# Fitting a minibinder to a Bacillota helix-turn-helix protein

One tyrosine on this target offers a binder two kinds of contact: an aromatic ring to lean against and a backbone to hydrogen-bond with. It belongs to a helix-turn-helix conjugative transposon-like domain-containing protein from Bacillota, and the sequence used here may be just one domain.

Target: MEKEGIGVIAEKSNGFLEMVKKAQQGDKECMDKILDYFNADIEYLSRYIMLPREDAIQTLKIELMSIIHYQL

Starting 91-residue minibinder: SVEEFFKRGYRTYREKGKKAAKKELRKRQVSTVSIIKNNNVSDEELMFYIKELLQIAAVKVAVRVEAAARGDGGGFAELEALDRAAVAALN

Structure prediction before any mutation:
Amino acid sequence: MEKEGIGVIAEKSNGFLEMVKKAQQGDKECMDKILDYFNADIEYLSRYIMLPREDAIQTLKIELMSIIHYQL
Amino acid sequence: SVEEFFKRGYRTYREKGKKAAKKELRKRQVSTVSIIKNNNVSDEELMFYIKELLQIAAVKVAVRVEAAARGDGGGFAELEALDRAAVAALN
């Protein structure tokens, strides 16, 4: 059964690593899940940035996507 | 802690300039990326290192915003207020 491996890999100990790899390949659902994982961190860090709150949050979301796509 | 990380970044900026602060943050960024790329990191480790990269990026943004406010040529009172607020938030 060739489809069995996809779900199993996502639920095993390396599920987050595979989600990052998929996001790097353009999987928007995986990128959205990664953004959700760090949403609380983004909101907290935005408080240290002297921009309107929504601008700071948007800037940090863009930075996280850049980390995933271009730094890793 | 996040507060200590921001304090250190602002201190480097204030004492040694924008260029020095960015250089220090870039060194930490490169080191962290190297660890991820050259090792078999676990999911927990990967989450931790991405969080560190995000914190580094946040400090870079914060320093960039403060530097832009100081260099806008606009209201000097606003620049001084932003500077005092940043120092107060860190102390």

All structures and effects on binding below are a model's educated guesses, not measurements.

That tyrosine, Tyr48, initially met Val2, Phe6 and Tyr10 of the binder's first helix. The second helix touched the target's Gln71 and Leu72, while the long third helix lay across a largely hydrophobic surface. Every change below was made in the binder, starting from the best design so far.

## 1. p.Asp43Glu

Introducing p.Asp43Glu left predicted affinity about the same. From the loop before helix 3, Asp43 had hydrogen-bonded to the backbone of the target's Gly15, Phe16 and Leu17. The longer glutamate bonded only to Phe16, so the full network seemed dispensable. The starting design stayed.

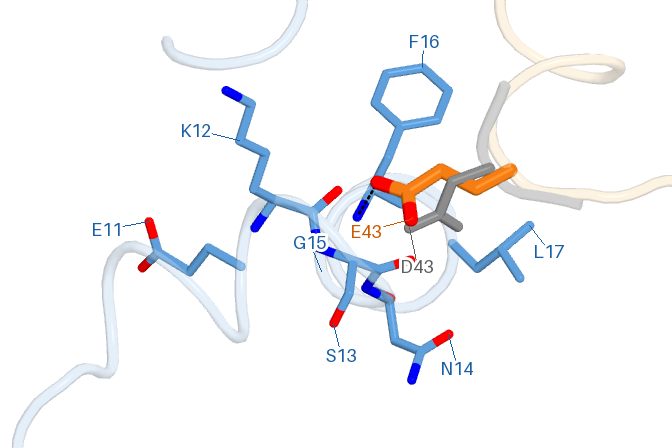
The p.Asp43Glu change near target Gly15, Phe16 and Leu17, with the old side chain gray, the new one orange and target residues blue. The close-ups each come from a single predicted structure, whose polar contacts are dashed; only those that persist from model to model count as bonds in the text.

## 2. p.Gln55Trp

Following p.Gln55Trp, predicted binding was reduced. In helix 3, Gln55 had rested on the target's Leu45, and tryptophan reached Tyr44 as well. However, binder Val2 lost the target's Tyr44 and Tyr48, suggesting that the bulky ring crowded out an existing contact.

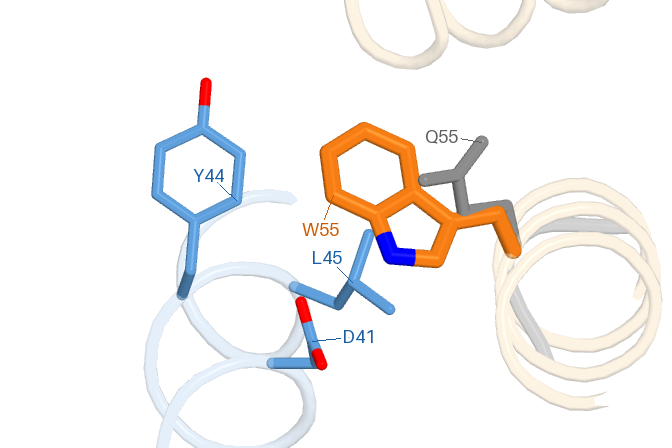
The p.Gln55Trp change beside target Tyr44 and Leu45.

## 3. p.Phe6Leu, p.Asp43Glu and p.Arg64Lys

The mutant combining p.Phe6Leu, p.Asp43Glu and p.Arg64Lys was predicted to bind less strongly than the best design so far. Leu6 kept the target's Tyr48 but lost Leu45, and Lys64 gave up arginine's faint touch on target Glu63. Glu43 behaved as it had alone, pointing suspicion at the other two changes.

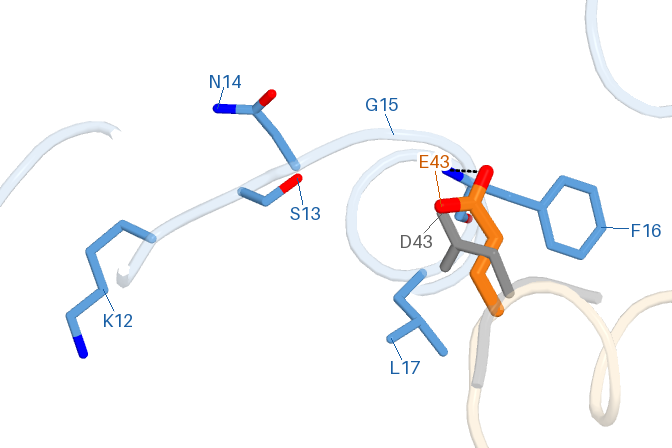
The p.Asp43Glu change near target Gly15, Phe16 and Leu17.

## 4. p.Leu53Phe, p.Leu54Val and p.Ala58Gly

With p.Leu53Phe, p.Leu54Val and p.Ala58Gly, the modelled interaction was strongly disfavoured. Phe53 kept the target's Ile67 and added Leu72, but Val54 lost target Leu45 and Gly58 only grazed it. Shrinking two side chains may have hollowed out the interface, and glycine can also destabilize a helix.

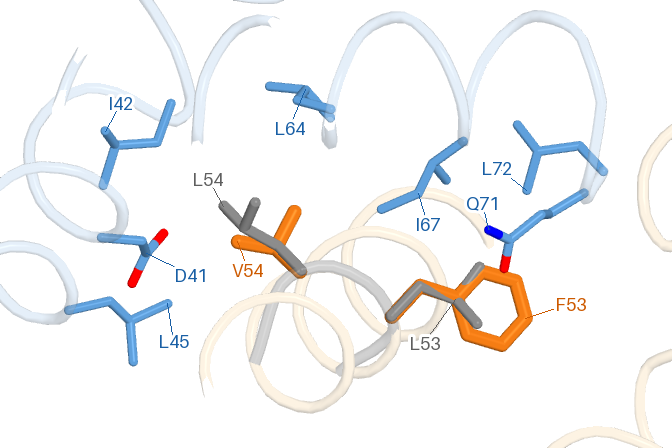
The p.Leu54Val and p.Leu53Phe changes among target Leu45, Leu64, Ile67 and Leu72.

## 5. p.Phe6Leu

The predicted outcome for p.Phe6Leu alone was a loss. Phe6 had covered the target's Leu45 and Tyr48, whereas leucine held neither steadily, and binder Val2 also slipped off Tyr48. Hydrophobicity alone appeared insufficient here without the ring's reach and flat face.

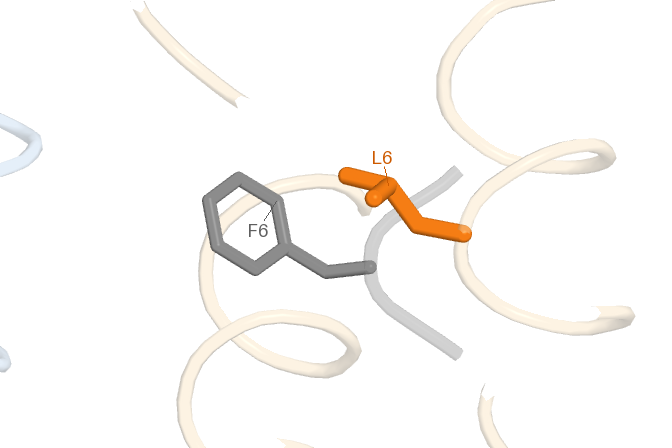
The p.Phe6Leu change, with the old binder laid onto the new pose and no target residue close enough to draw.

## 6. p.Phe5Leu

Introducing p.Phe5Leu raised predicted affinity. Neither side chain at this helix 1 position touched the target consistently, so the contacts do not explain the result. This became the best design so far, and Leu5 was carried forward.

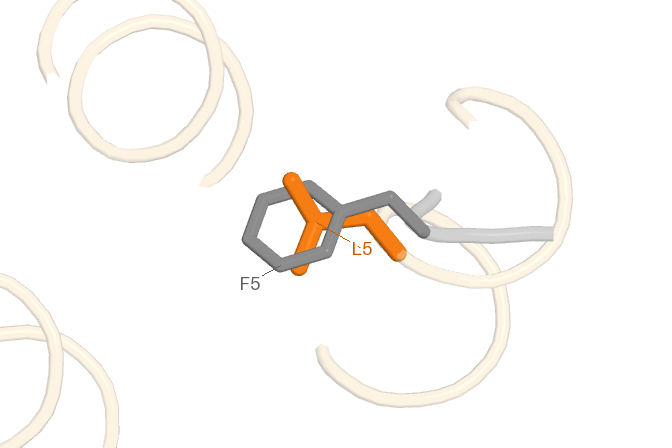
The p.Phe5Leu change, with no target residue close enough to draw.

## 7. p.Met47Pro, p.Val65Ala and p.Arg70Asp

Following p.Met47Pro, p.Val65Ala and p.Arg70Asp, predicted binding fell sharply. Pro47 still met the target's Phe16 and Tyr37, Ala65 still met its Met50 and Leu51, and position 70 remained out of contact. Farther away, binder Val2 and Tyr10 both lost target Tyr48, though no single change could be blamed.

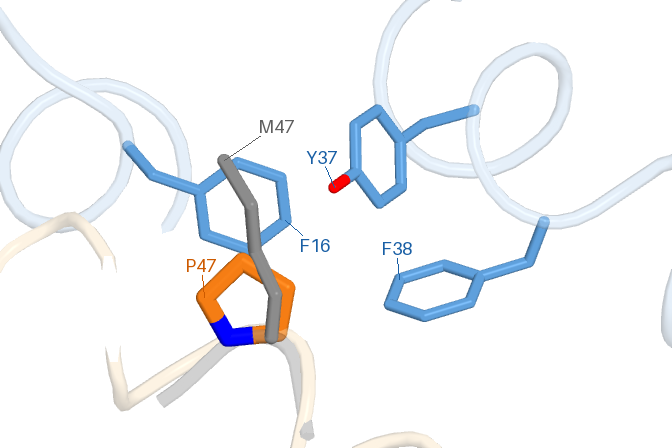
The p.Met47Pro change beside target Phe16, Tyr37 and Phe38.

## 8. p.Phe6Met, p.Val33Asn and p.Leu54Phe

The mutant carrying p.Phe6Met, p.Val33Asn and p.Leu54Phe was predicted to bind far less strongly. Met6 lost the target's Leu45 and Tyr48, and polar Asn33 only brushed target Gln71, where valine had packed. Phe54 reached beyond leucine's partners to the target's Asp41, Ile42, Leu60 and Ile67, but the binder shifted. The ring may have been too large for its seat, although the other changes could also be responsible.

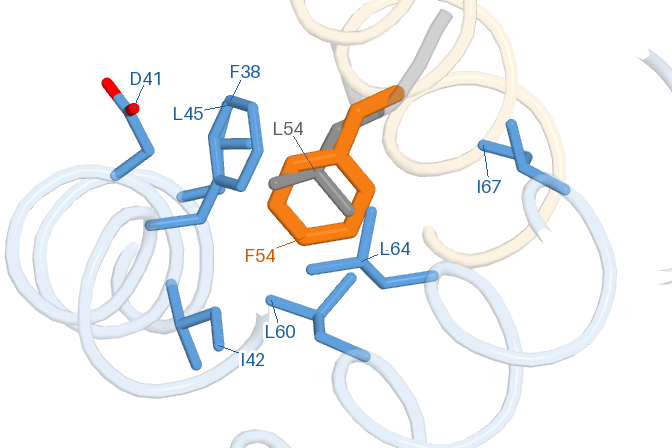
The p.Leu54Phe change among target Ile42, Leu45, Leu60, Leu64 and Ile67.

## 9. p.Gln29Glu, p.Arg64Leu and p.Ala86Asn

Under p.Gln29Glu, p.Arg64Leu and p.Ala86Asn, the modelled interaction was essentially unaffected. Glu29 lost the hydrogen bond to target Gln71, and Leu64 lost a salt bridge that arginine now made with target Glu63. In helix 4, Asn86 newly touched the target's Ile62 and hydrogen-bonded to Glu63, perhaps compensating. None was kept.

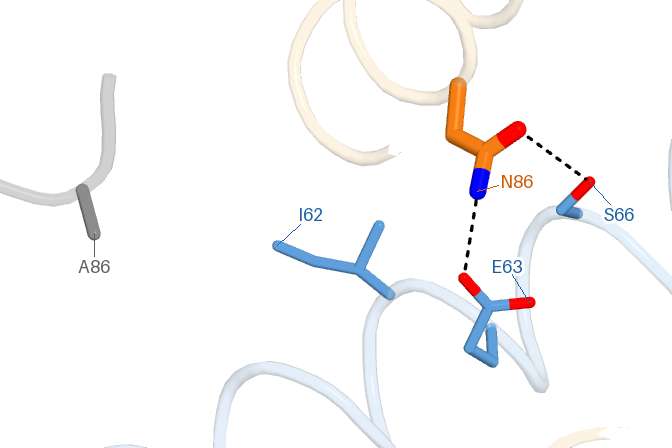
The p.Ala86Asn change near target Ile62 and Glu63, with the old binder laid onto the new pose.

## 10. p.Gln29Arg

For p.Gln29Arg, the predicted outcome was a large loss. Arginine still lay against the target's Gln71, but without glutamine's hydrogen bond. Binder Val2 and Tyr10 also let go of target Tyr48, a distant effect that the local swap does not readily explain.

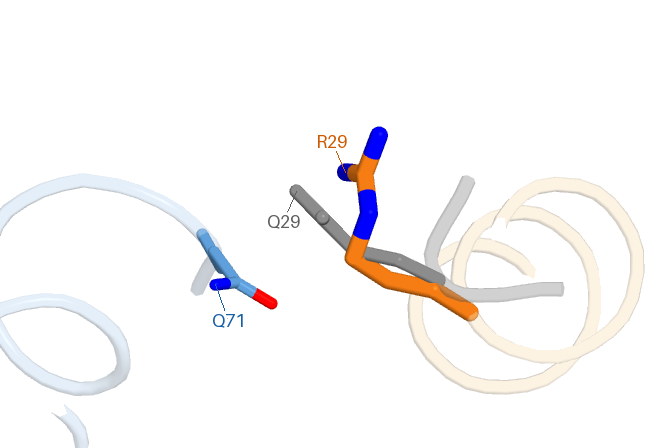
The p.Gln29Arg change beside target Gln71.

## 11. p.Lys51Gly, p.Glu66Asp and p.Ala86Glu

Introducing p.Lys51Gly, p.Glu66Asp and p.Ala86Glu lowered predicted affinity. Glycine erased Lys51's salt bridge with the target's Asp41, while position 66 still skimmed target Met50 and position 86 made no steady contact. Losing the charge pair and putting glycine in a helix were plausible causes, though neither was isolated.

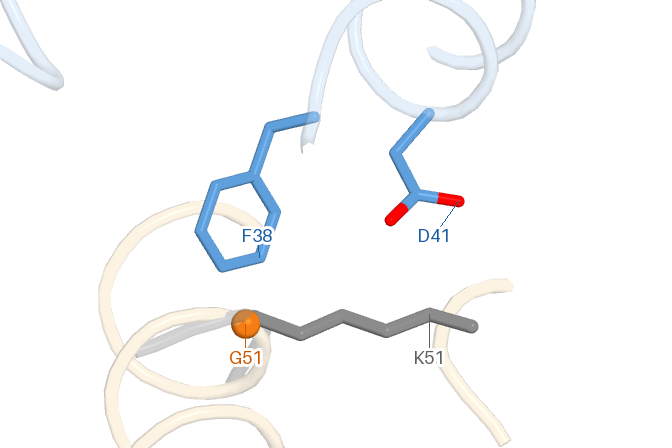
The p.Lys51Gly change near target Phe38 and Asp41.

## 12. p.Met47Pro

Following p.Met47Pro alone, predicted binding was about unaltered. Like methionine, proline packed against the target's Phe16 and Tyr37. It often disrupts helices, but near the start of helix 3 its missing backbone hydrogen probably mattered little. It was not adopted here, and could not by itself account for mutant 7.

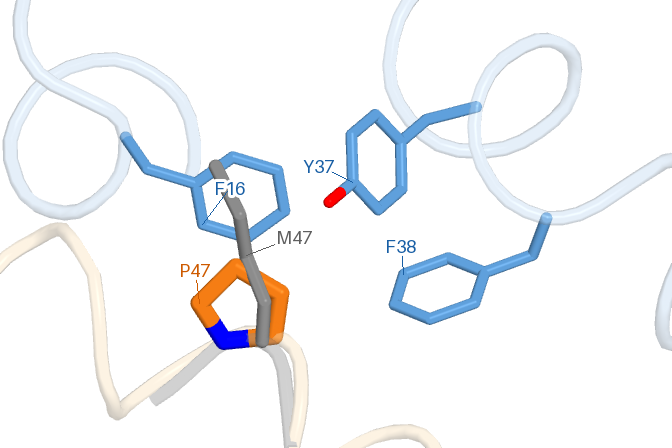
The p.Met47Pro change beside target Phe16, Tyr37 and Phe38.

## 13. p.Lys22Leu, p.Met47Pro and p.Val87Ile

The mutant with p.Lys22Leu, p.Met47Pro and p.Val87Ile was predicted to bind more strongly than the best design so far. In helix 4, Ile87 reached the target's Ile62, which the shorter valine had not held. Pro47 kept methionine's partners, and position 22 in helix 2 stayed out of contact. The new hydrophobic contact may have helped, but Ile87 was never tested alone. All three changes were carried forward.

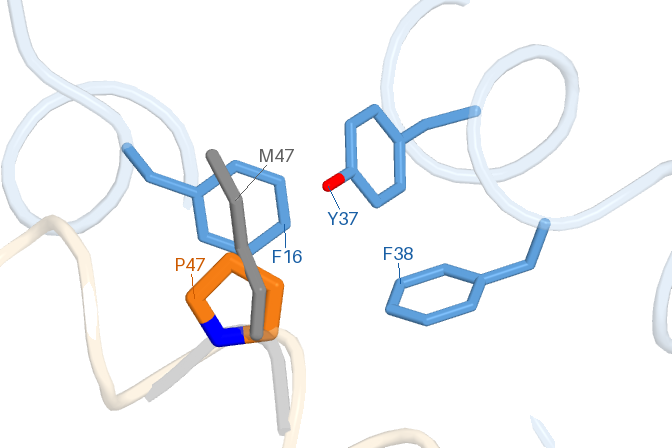
The p.Met47Pro change against target Phe16 and Tyr37.

## 14. p.Glu66Lys

With p.Glu66Lys, the modelled interaction was largely unaffected. Glutamate had no steady partner, and lysine only grazed the target's Met50. Charge seemed to matter little at this edge of helix 3, and Glu66 stayed.

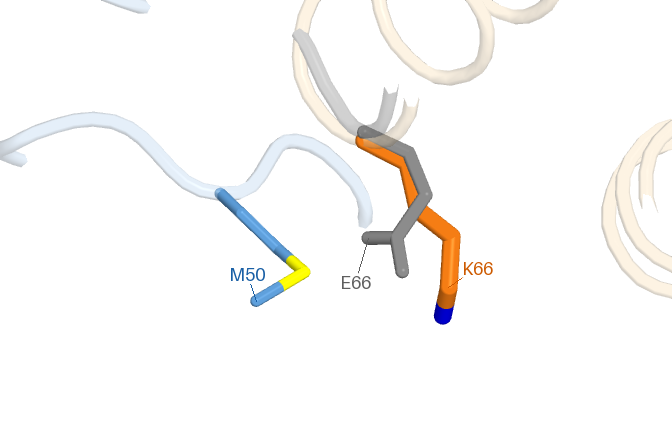
The p.Glu66Lys change near target Met50.

## 15. p.Gln29Arg

On the updated binder, the predicted outcome for p.Gln29Arg was a wash. Arginine again touched target Gln71 without hydrogen-bonding, but this time the contacts with target Tyr48 survived and binder Lys60 gained a salt bridge to target Glu63. The missing hydrogen bond therefore seemed a poor explanation for mutant 10. Gln29 was retained.

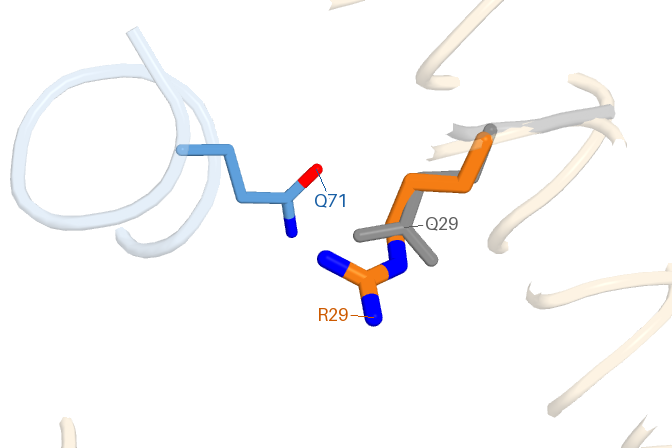
The p.Gln29Arg change beside target Gln71.

## 16. p.Glu52Gln, p.Val65Ala and p.Ala89Arg

Introducing p.Glu52Gln, p.Val65Ala and p.Ala89Arg kept predicted affinity about level. Position 52 stayed out of contact, Ala65 held the target's Leu51 but lost Met50, and Arg89 gave up alanine's packing and backbone hydrogen bond with target Tyr70. These outer contacts appeared negotiable, and none of the changes was kept.

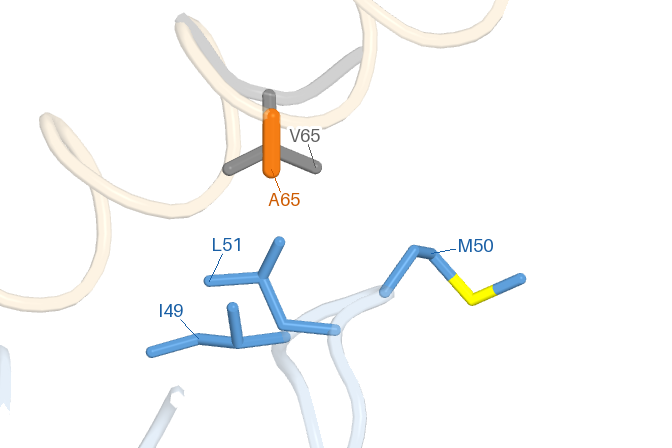
The p.Val65Ala change near target Met50 and Leu51.

## What this target wants

Mutant 13 was the best overall, carrying p.Phe5Leu, p.Lys22Leu, p.Met47Pro and p.Val87Ile. It had a confidently modelled interface and was predicted to bind far better than the starting design.

Final sequence: SVEELFKRGYRTYREKGKKAALKELRKRQVSTVSIIKNNNVSDEELPFYIKELLQIAAVKVAVRVEAAARGDGGGFAELEALDRAAIAALN

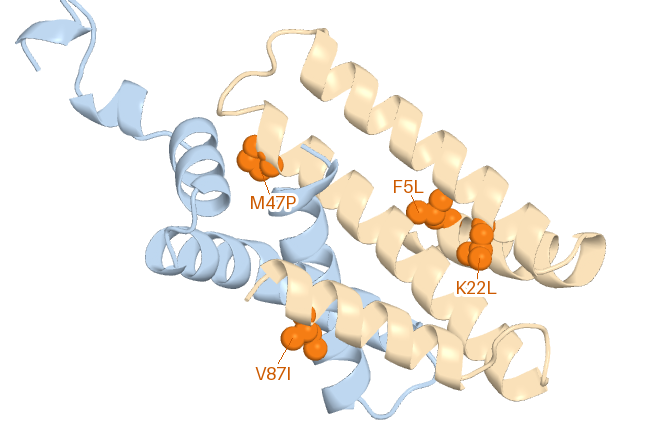
The final complex, with the target pale blue, the binder pale orange and side chains that differ from the start as orange spheres.

The predictions favour a firm hold on the target's Leu45 and Tyr48, using binder Val2, an aromatic Phe6 and the hydrogen bond from Tyr10. Every mutant that fared worse lost some contact with Tyr48, whether as cause or symptom.

Along helix 3, they favour moderately sized hydrophobic side chains: binder Leu46 and Ile50 around target Phe16, and Leu54 and Ala58 against target Leu45. Positively charged Lys51 complements the target's Asp41, and Ile87 extends the nonpolar contact to its Ile62. The evidence for positions 51, 54, 58 and 87 came only from combined changes, while 46 and 50 were never varied.

The predictions argue against leucine at binder position 6 and tryptophan at 55 and, more tentatively, against resizing Leu54 or putting glycine in helix 3. Positions 43, 47 and 66 tolerated the substitutions tried singly, whereas arginine at 29 depended on the rest of the binder.